How can one binder satisfy a surface where greasy side chains sit among acidic and basic ones? That is the problem posed by this site on a STAS/SEC14 domain-containing protein from Bacteroidota, where helices, loops and strands meet. Covering nonpolar groups is generally favorable, but any polar group stripped of water needs a new partner.

Target sequence: MKLLFEHDKADLYFNQETNSIELIWKKYQDADTYKLLFTKGIEFLKDFGATGWLSDIRKEGVVGPSSSRWLQDEAIPKAIGYGLSRIAVVMDSDIFKQVYVGSINKKTENKMMNHFDSLENARDWLALSNTTLENA

The binder is a nanobody (VHH) of 120 residues, starting from this sequence: QVQLQESGGGLVQPGGSLRLSCAASGFTFKNLGMNWVRQAPEKGLEWVSAINIDGSFTYYKDSVKGRFTVSRDNAKNTLYLQMNSLKPEDAAQYYCAKPFPTSDDIFAYRGQGTQVTVSS

Predicted starting complex, target first:
């Protein structure tokens, strides 16, 4: 796994085994840092031809409405355009259980975004997508 | 030469349905995720929906979830948007958008659009 960008609040990596960009939050975000890290991460996703994205948000803190709207309406669509196929989000176990139960009726193999309570499970799921890329 | 040609717009009553099409040429359509965007009078360009390269994942603006369905046919180089339960706020010029290499404007490469009008 290769460190791409080091920041006080979060680091960006390329994981070759999962063909994914990994954003690992270390401290509570602010709006400027949030946009910076996602913008740089998406540029790396484009440059590496990555098809997966992992965000570890366990230390990210509360994301404000304008940052959340920007992520949903601009950042994610941009990443999809460059070839993003799967997003894994690593969160605290208590929050994960609430999200998992709420999504049980929509759990399908074609879901682009999944939530996990560990990095290992998230990476295992992203690795399934890599099997398809090896056959291309 | 890259070309995107939208069609299928028209006038409908509230609650009605329309299906938009976008014919693509001049690039390898199956290698890129695609987006639908729209522009209403007095408003900027608004993102509506995205679809990944093989159509296995779709992504929607909250206000259209459950009413709009994006799909693609990579053999025909065509993108679709099925719009059901149309509301007056959906009235706009609709565009399909190809990813652009610059980071500043992800929707810069789009067709001429097709008009959707929802009568009050």
């Amino acid at each position: 796994m290769k460190l791409l960008f080091e920041h006080d609040k979060a680091d960006l990596y390329f994981n070759q085994e999962t063909n994914s960009i990994e954003l690992i939050w270390k401290k509570y975000q602010d709006a400027d840092t949030y946009k910076l890290l996602f913008t740089k991460g998406i540029e790396f996703l484009k440059d590496f031809g990555a098809t997966g994205w992992l965000s570890d948000i366990r230390k990210e803190g509360v994301v404000g409405p304008s940052s959340s709207r920007w992520l949903q309406d601009e950042a994610i669509p941009k990443a999809i355009g460059y070839g993003l196929s799967r997003i894994a989000v690593v969160m605290d176990s208590d929050i994960f259980k609430q999200v998992y139960v709420g999504s049980i009726n929509k759990k399908t193999e074609n879901k682009m975004m999944n939530h996990f309570d560990s990095l290992e499970n998230a990476r295992d799921w992203l690795a399934l997508s890599n099997t398809t890329l090896e056959n291309a | 030469q890259v070309q995107l040609q939208e069609s299928g717009g028209g006038l409908v009553q509230p609650g009605g349905s329309l299906r938009l099409s976008c014919a693509a040429s001049g690039f390898t359509f199956k290698n890129l995720g695609m987006n639908w965007v729209r522009q209403a009078p007095e408003k900027g360009l608004e993102w509506v929906s995205a679809i990944n390269i093989d159509g296995s994942f779709t992504y929607y603006k909250d206000s259209v979830k459950g009413r709009f369905t994006v799909s693609r046919d990579n053999a025909k180089n065509t993108l679709y948007l099925q719009m059901n339960s149309l509301k007056p706020e959906d009235a706009a010029q609709y565009y399909c958008a190809k990813p652009f290499p610059t980071s500043d404007d992800i929707f810069a490469y789009r067709g001429q659009g097709t008009q959707v009008t929802v009568s009050s």

Every structure and every effect on binding here is a computed estimate, presumably reasonable, and none is measured. Residues are numbered sequentially along each chain, not by an antibody scheme. Each step makes substitutions in the parent, meaning the best design so far, and is compared with it.

Q: Does changing N to T at position 35, with I to D at position 51, disrupt the binder's association with the target?

A: Yes, association is predicted to suffer. In the parent, N35 of CDR1 only grazes target P77, and I51 of CDR2 grazes target I80. The variant cannot be placed reliably, so its contacts are unknown. A charge replacing a hydrophobic side chain may unsettle CDR2, but this step cannot separate the two substitutions.

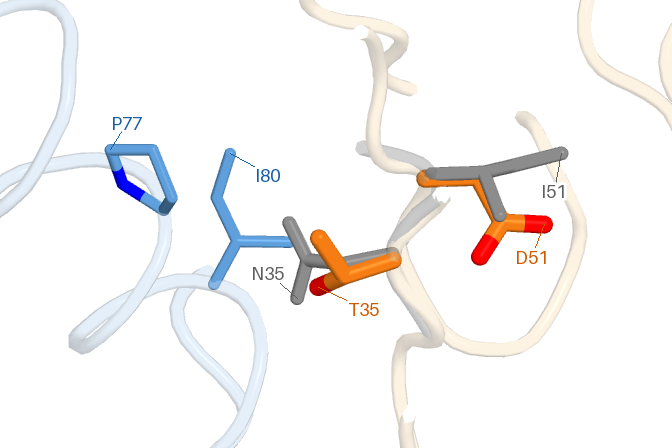
N to T at position 35 and I to D at position 51, overlaid on the parent's pose, with old side chains gray, new ones orange, and target P77 and I80 blue. The close-ups each come from a single predicted structure, whose polar contacts are dashed; the text follows the consensus of the predictions, so the two can differ.

Q: Is G to K at position 33, together with S to Y at position 103, deleterious to binding of the target?

A: Yes, it is modelled as deleterious. The parent's G33 forms a backbone-to-backbone hydrogen bond with target G81, while S103 in CDR3 hydrogen-bonds to target E43 and, through its backbone, to K78. No dependable pose emerges for the variant. Either larger side chain could crowd these close polar contacts.

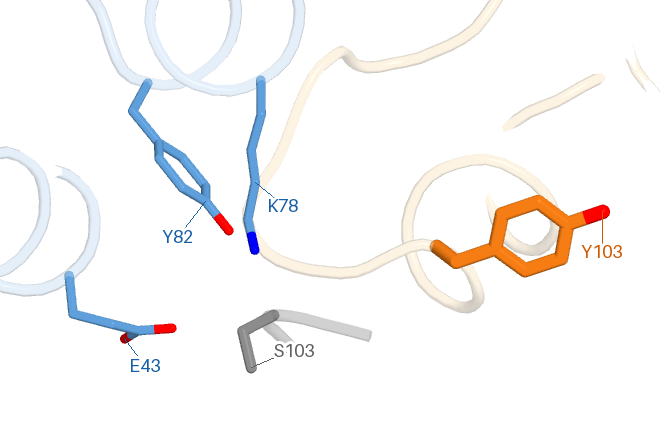
S to Y at position 103, overlaid on the parent's pose, with target E43, K78 and Y82.

Q: Is binding preserved, improved, or reduced following G to A at position 33 and N to D at position 52?

A: Reduced, by prediction, and the variant's placement is uncertain. In the parent, G33 bonds to target G81, and N52 of CDR2 brushes target I80, L84 and S85. Even a methyl group may hinder the backbone's approach, or the new charge may be poorly accommodated.

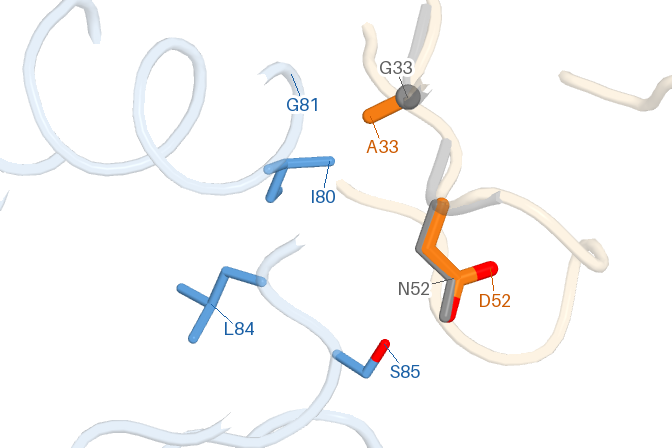
G to A at position 33 and N to D at position 52, overlaid on the parent's pose, with target I80, G81, L84 and S85.

Q: Does F to W at position 57 weaken or strengthen binding to the target?

A: It weakens predicted binding. The parent's F57, in CDR2, rests against target S85, N110 and M112, whereas the tryptophan variant has no trustworthy pose. Aromatic character alone seems insufficient, perhaps because the larger double ring fits this space poorly.

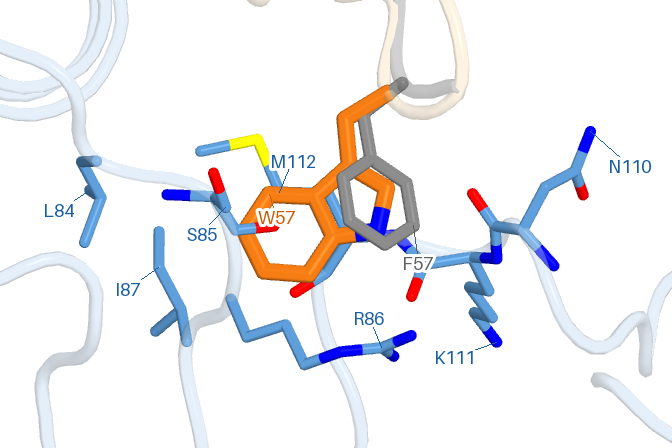
F to W at position 57, overlaid on the parent's pose, with target residues including S85, I87, N110 and M112.

Q: What happens to binding when the binder carries G to P at position 33 and Y to A at position 59?

A: Predicted binding deteriorates, and no clear pose remains. The parent's Y59, in CDR2, lies against target Q72, I76, P77 and I80 and hydrogen-bonds to the Q72 backbone. Alanine removes both ring and hydroxyl, while proline constrains the backbone that meets target G81. Either could be costly.

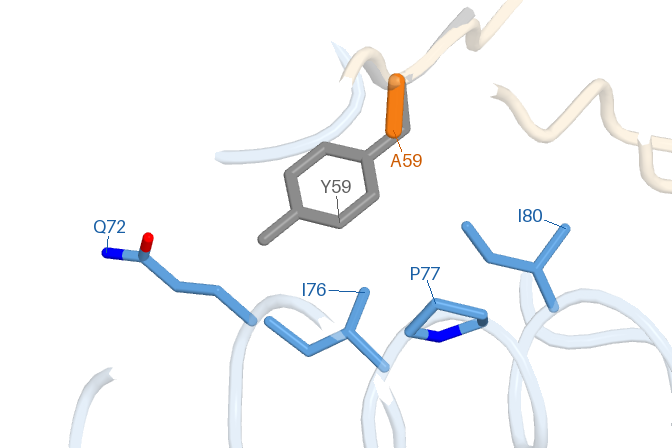
Y to A at position 59, overlaid on the parent's pose, with target Q72, I76, P77 and I80.

Q: Does N to G at position 35 disrupt the binder's association with the target?

A: Yes, modelled association is disrupted, leaving the pose in doubt. The light contact between binder N35 and target P77 hardly explains this. Asparagine may instead support the nanobody's own structure in a way that glycine cannot.

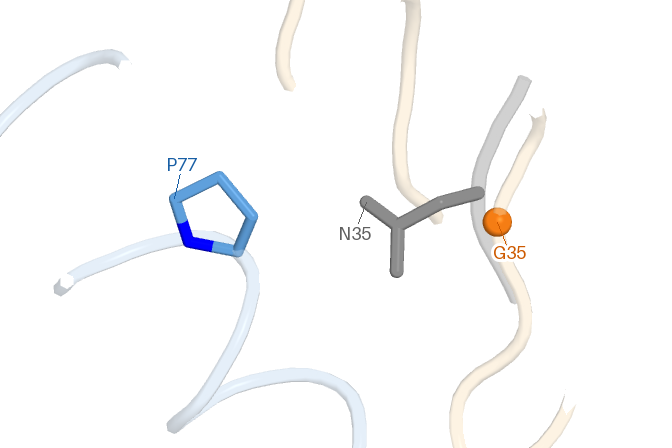
N to G at position 35, with target P77.

Q: Is I to V at position 53 deleterious to binding of the target?

A: No; it is predicted to be advantageous, and this variant becomes the parent. In CDR2, I53 has no consistent target contact, while V53 just reaches target G83. That touch seems too small to explain the gain. The shorter side chain may let the loop settle better: binder N52 now hydrogen-bonds to target S85, and binder F57 also reaches target I80 and I87.

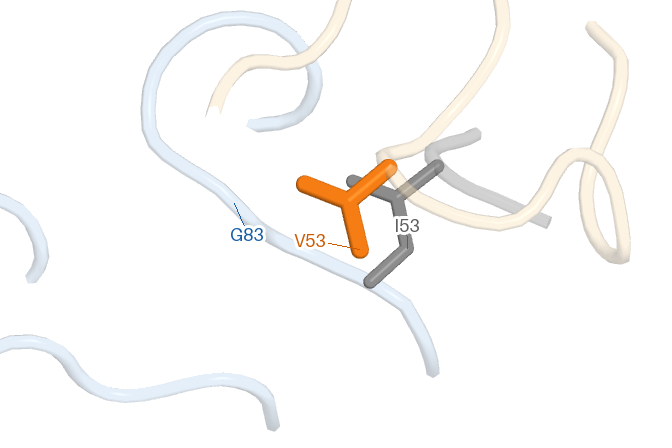
I to V at position 53, with target G83.

Q: Is binding preserved, improved, or reduced following V to Y at position 53 and Y to G at position 59?

A: Greatly reduced in the prediction, with no reliable placement. Glycine removes the ring that covers target I76, P77 and I80, while tyrosine adds bulk where valine skims target G83. Lost packing and new crowding could both contribute.

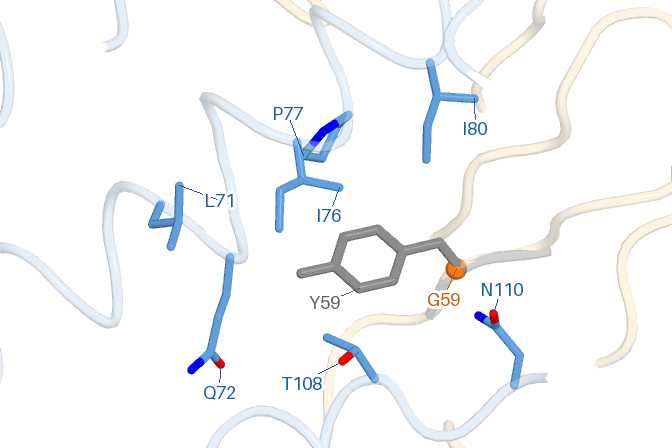
Y to G at position 59, overlaid on the parent's pose, with target residues including Q72, I76, P77 and I80.

Q: Does L to Y at position 32, with V to I at position 53, weaken or strengthen binding?

A: It weakens computed binding. In CDR1, Y32 grazes target G81 just as leucine does. Restoring I53 loses the touch on target G83, and the backbone hydrogen bond from binder P101 to target K46 also disappears in this variant. Undoing the earlier gain may be enough to explain the result, so tyrosine's own effect is unclear.

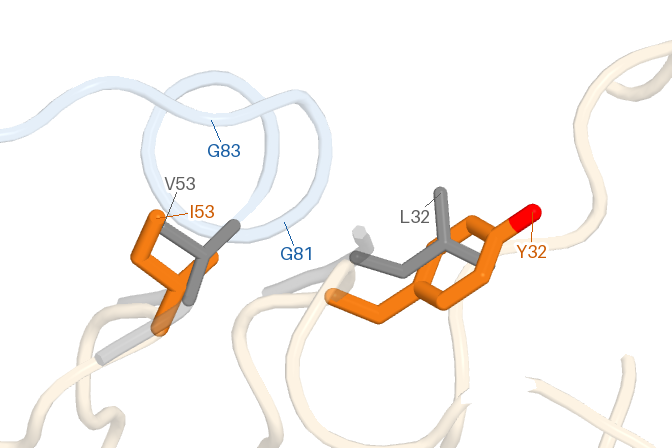
L to Y at position 32 and V to I at position 53, with target G81 and G83.

Q: What happens to binding when the binder carries N to Q at position 52 and Y to H at position 59?

A: Binding is expected to deteriorate sharply, and the new contacts cannot be assigned. Glutamine may be too long to keep the hydrogen bond to target S85. Histidine, smaller and more polar than tyrosine, may cover target I76, P77 and I80 poorly and fall short of the Q72 backbone.

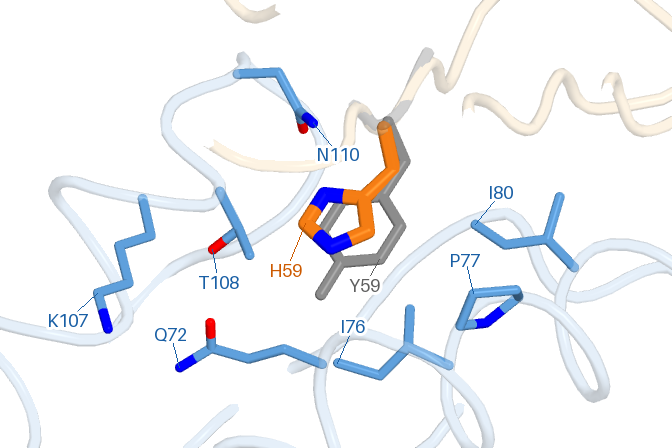
Y to H at position 59, overlaid on the parent's pose, with target residues including Q72, I76, P77 and I80.

Q: Does F to N at position 57, with F to G at position 100, disrupt association with the target?

A: Yes, predicted association is severely disrupted, with no convincing pose. The parent's F57 nestles against target I80, S85, I87, N110 and M112, whereas its F100, in CDR3, only brushes target Y82. That makes position 57 the likelier cause, though the pair alone cannot establish it.

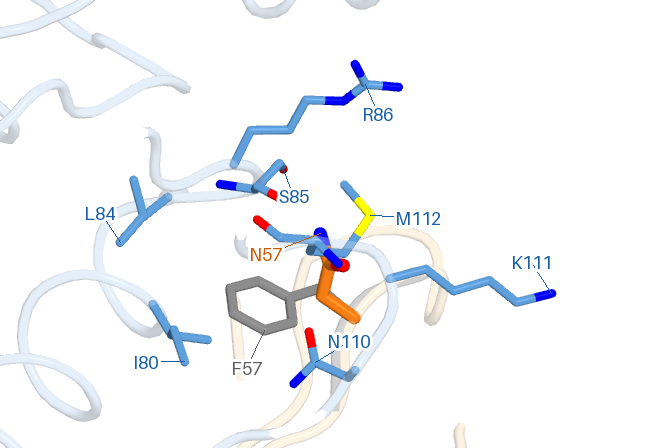
F to N at position 57, overlaid on the parent's pose, with target residues including I80, S85, N110 and M112.

Q: Is Y to S at position 59 deleterious to binding of the target?

A: Yes, it is computed to be strongly deleterious, and the variant finds no assured placement. Serine keeps a hydroxyl, but probably cannot carry it as far as the backbone of target Q72, and it offers no ring to cover target I76, P77 and I80.

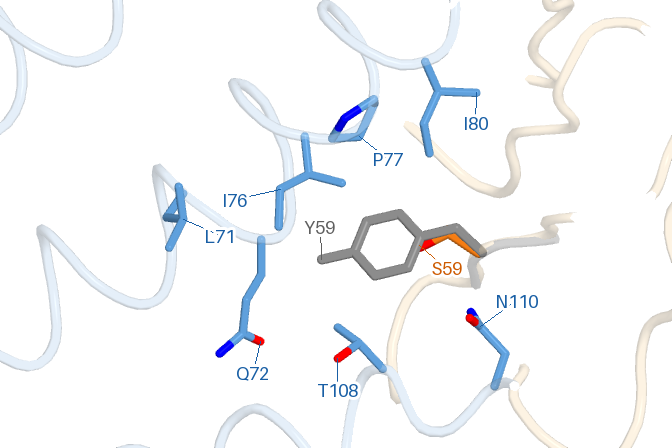
Y to S at position 59, overlaid on the parent's pose, with target residues including Q72, I76, P77 and I80.

Q: Is binding preserved, improved, or reduced following V to N at position 53?

A: Reduced, as modelled. Binder N53 loses valine's touch on target G83, and the neighboring binder N52 loses its hydrogen bond to target S85. Since isoleucine also trails valine, this position seems to suit a side chain that is both compact and nonpolar.

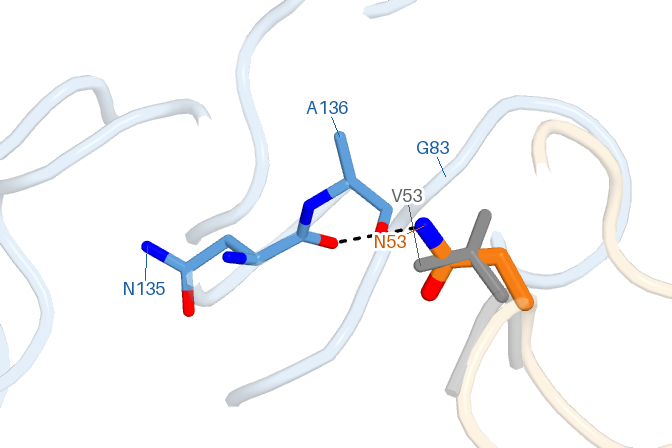
V to N at position 53, with target G83, N135 and A136.

Q: Does Y to N at position 59 weaken or strengthen binding to the target?

A: It greatly weakens predicted binding and leaves the pose unresolved. Asparagine can form hydrogen bonds, but like serine it lacks the broad face that tyrosine lays against target I76, P77 and I80. A small polar group appears inadequate on this hydrophobic stretch of helix.

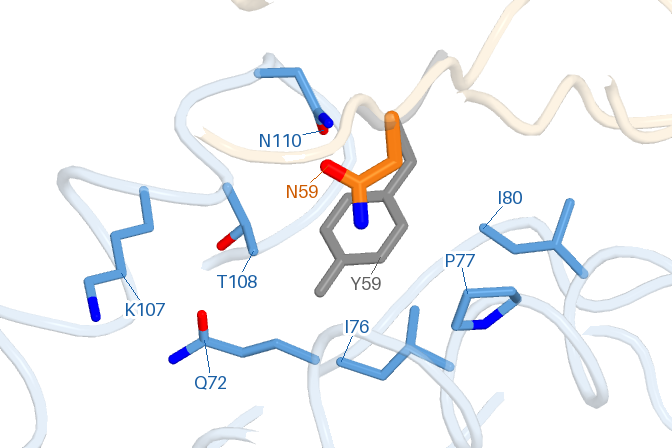
Y to N at position 59, overlaid on the parent's pose, with target residues including Q72, I76, P77 and I80.

Q: What happens to binding when the binder carries I to L at position 106?

A: Predicted binding stays about level, so the parent is unchanged. Either residue at this CDR3 position leans on target K78. The two isomers presumably offer similar nonpolar surface to the hydrocarbon part of the lysine.

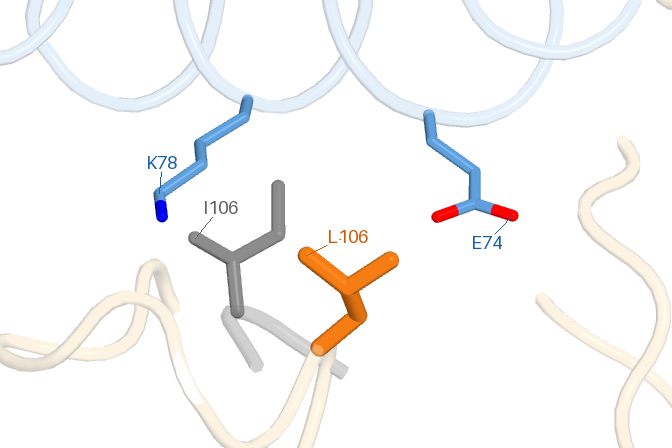
I to L at position 106, with the parent overlaid on the variant's pose beside target E74 and K78.

Q: Does F to N at position 57, on its own, disrupt association with the target?

A: Yes, computed association is severely disrupted, and no pose is credible. A short amide probably cannot replace the ring against target I80, I87 and M112. This substitution thus suffices for a large loss without the glycine at position 100 that accompanied it earlier.

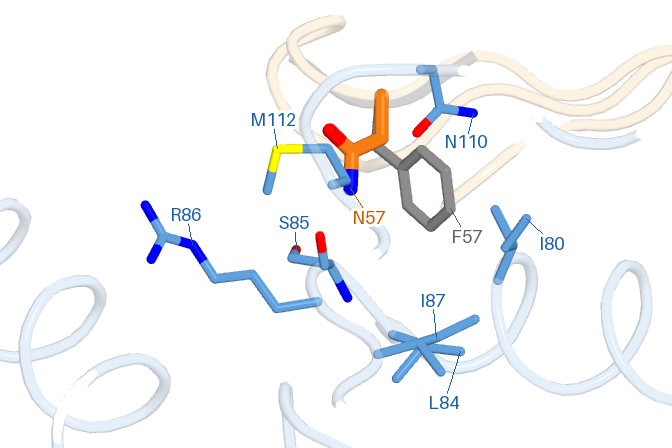
F to N at position 57, overlaid on the parent's pose, with target residues including I80, I87, N110 and M112.

Q: Is F to G at position 100, together with I to L at position 106, deleterious to binding?

A: No; it is predicted to be highly advantageous, and both substitutions pass into the parent. Binder G100 still grazes target Y82, while binder L106 meets target P77 as well as K78. Elsewhere, binder A50 gains contact with target P77, and binder F57 and Y59 both reach target M113. Shedding a little-used ring may let CDR3 relax and the whole face seat more closely. Leucine alone is neutral, but glycine is never tested alone, so the gain may require both.

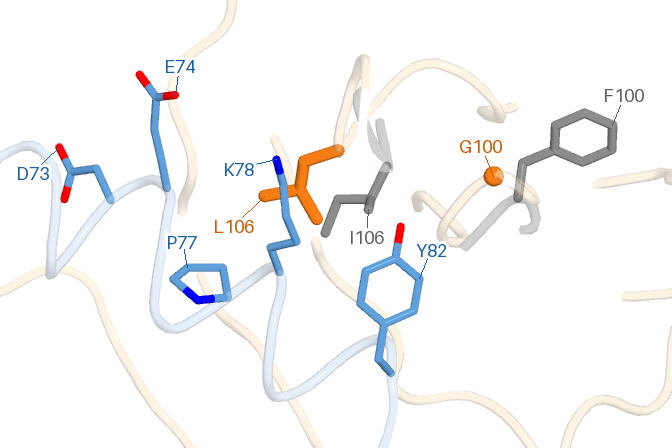
F to G at position 100 and I to L at position 106, with target D73, E74, P77, K78 and Y82.

Q: Is binding preserved, improved, or reduced following K to S at position 30?

A: Preserved, by prediction, and the parent keeps K30. Neither residue at this CDR1 position holds a target contact, which fits the neutral result. Binder F57 loses contact with target L84, at no evident cost.

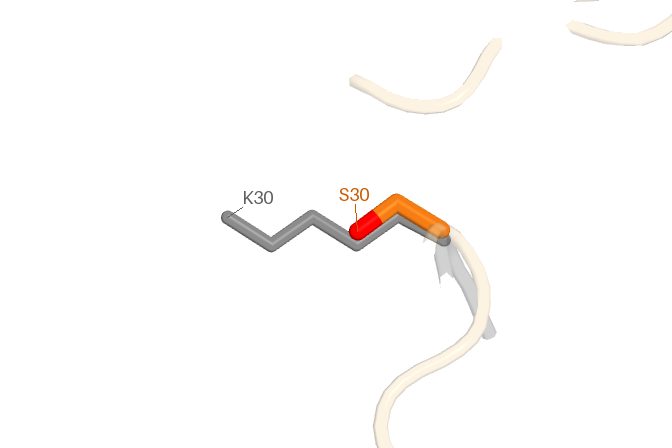
K to S at position 30, with no target residue near enough to draw.

The best design overall carries I to V at position 53, F to G at position 100 and I to L at position 106. It is predicted to bind far better than the start, and its interface is modelled with confidence.

Final sequence: QVQLQESGGGLVQPGGSLRLSCAASGFTFKNLGMNWVRQAPEKGLEWVSAINVDGSFTYYKDSVKGRFTVSRDNAKNTLYLQMNSLKPEDAAQYYCAKPGPTSDDLFAYRGQGTQVTVSS

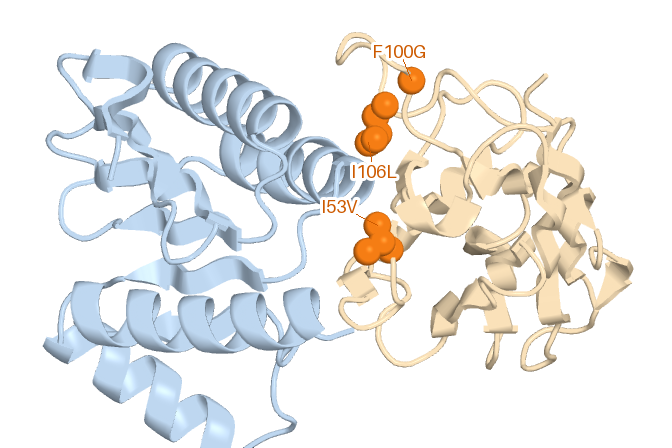
The whole final complex, with the target pale blue, the binder pale orange, and side chains that differ from the start as orange spheres.

For this target, the predictions favor an interface built around two aromatic residues in the binder's CDR2. F57 covers the patch around target I80, I87, M112 and M113, and binder Y59 lies along target Q72, I76, P77 and I80. Small polar replacements are very costly at both positions, and tryptophan also falls short at 57. Binder W47, A50, P99 and L106 extend the packing, while polar contacts include binder G33 with target G81, binder N52 with target S85, and a salt bridge from binder K61 to target D73.

Around this core, the predictions favor compact valine at binder position 53, glycine at 100 paired with leucine at 106, and asparagine retained at 35. Keeping binder G33, I51, N52 and S103 is prudent, although they are changed only in double substitutions. Above all, the predictions favor leaving both rings intact and avoiding extra bulk or polarity at position 53.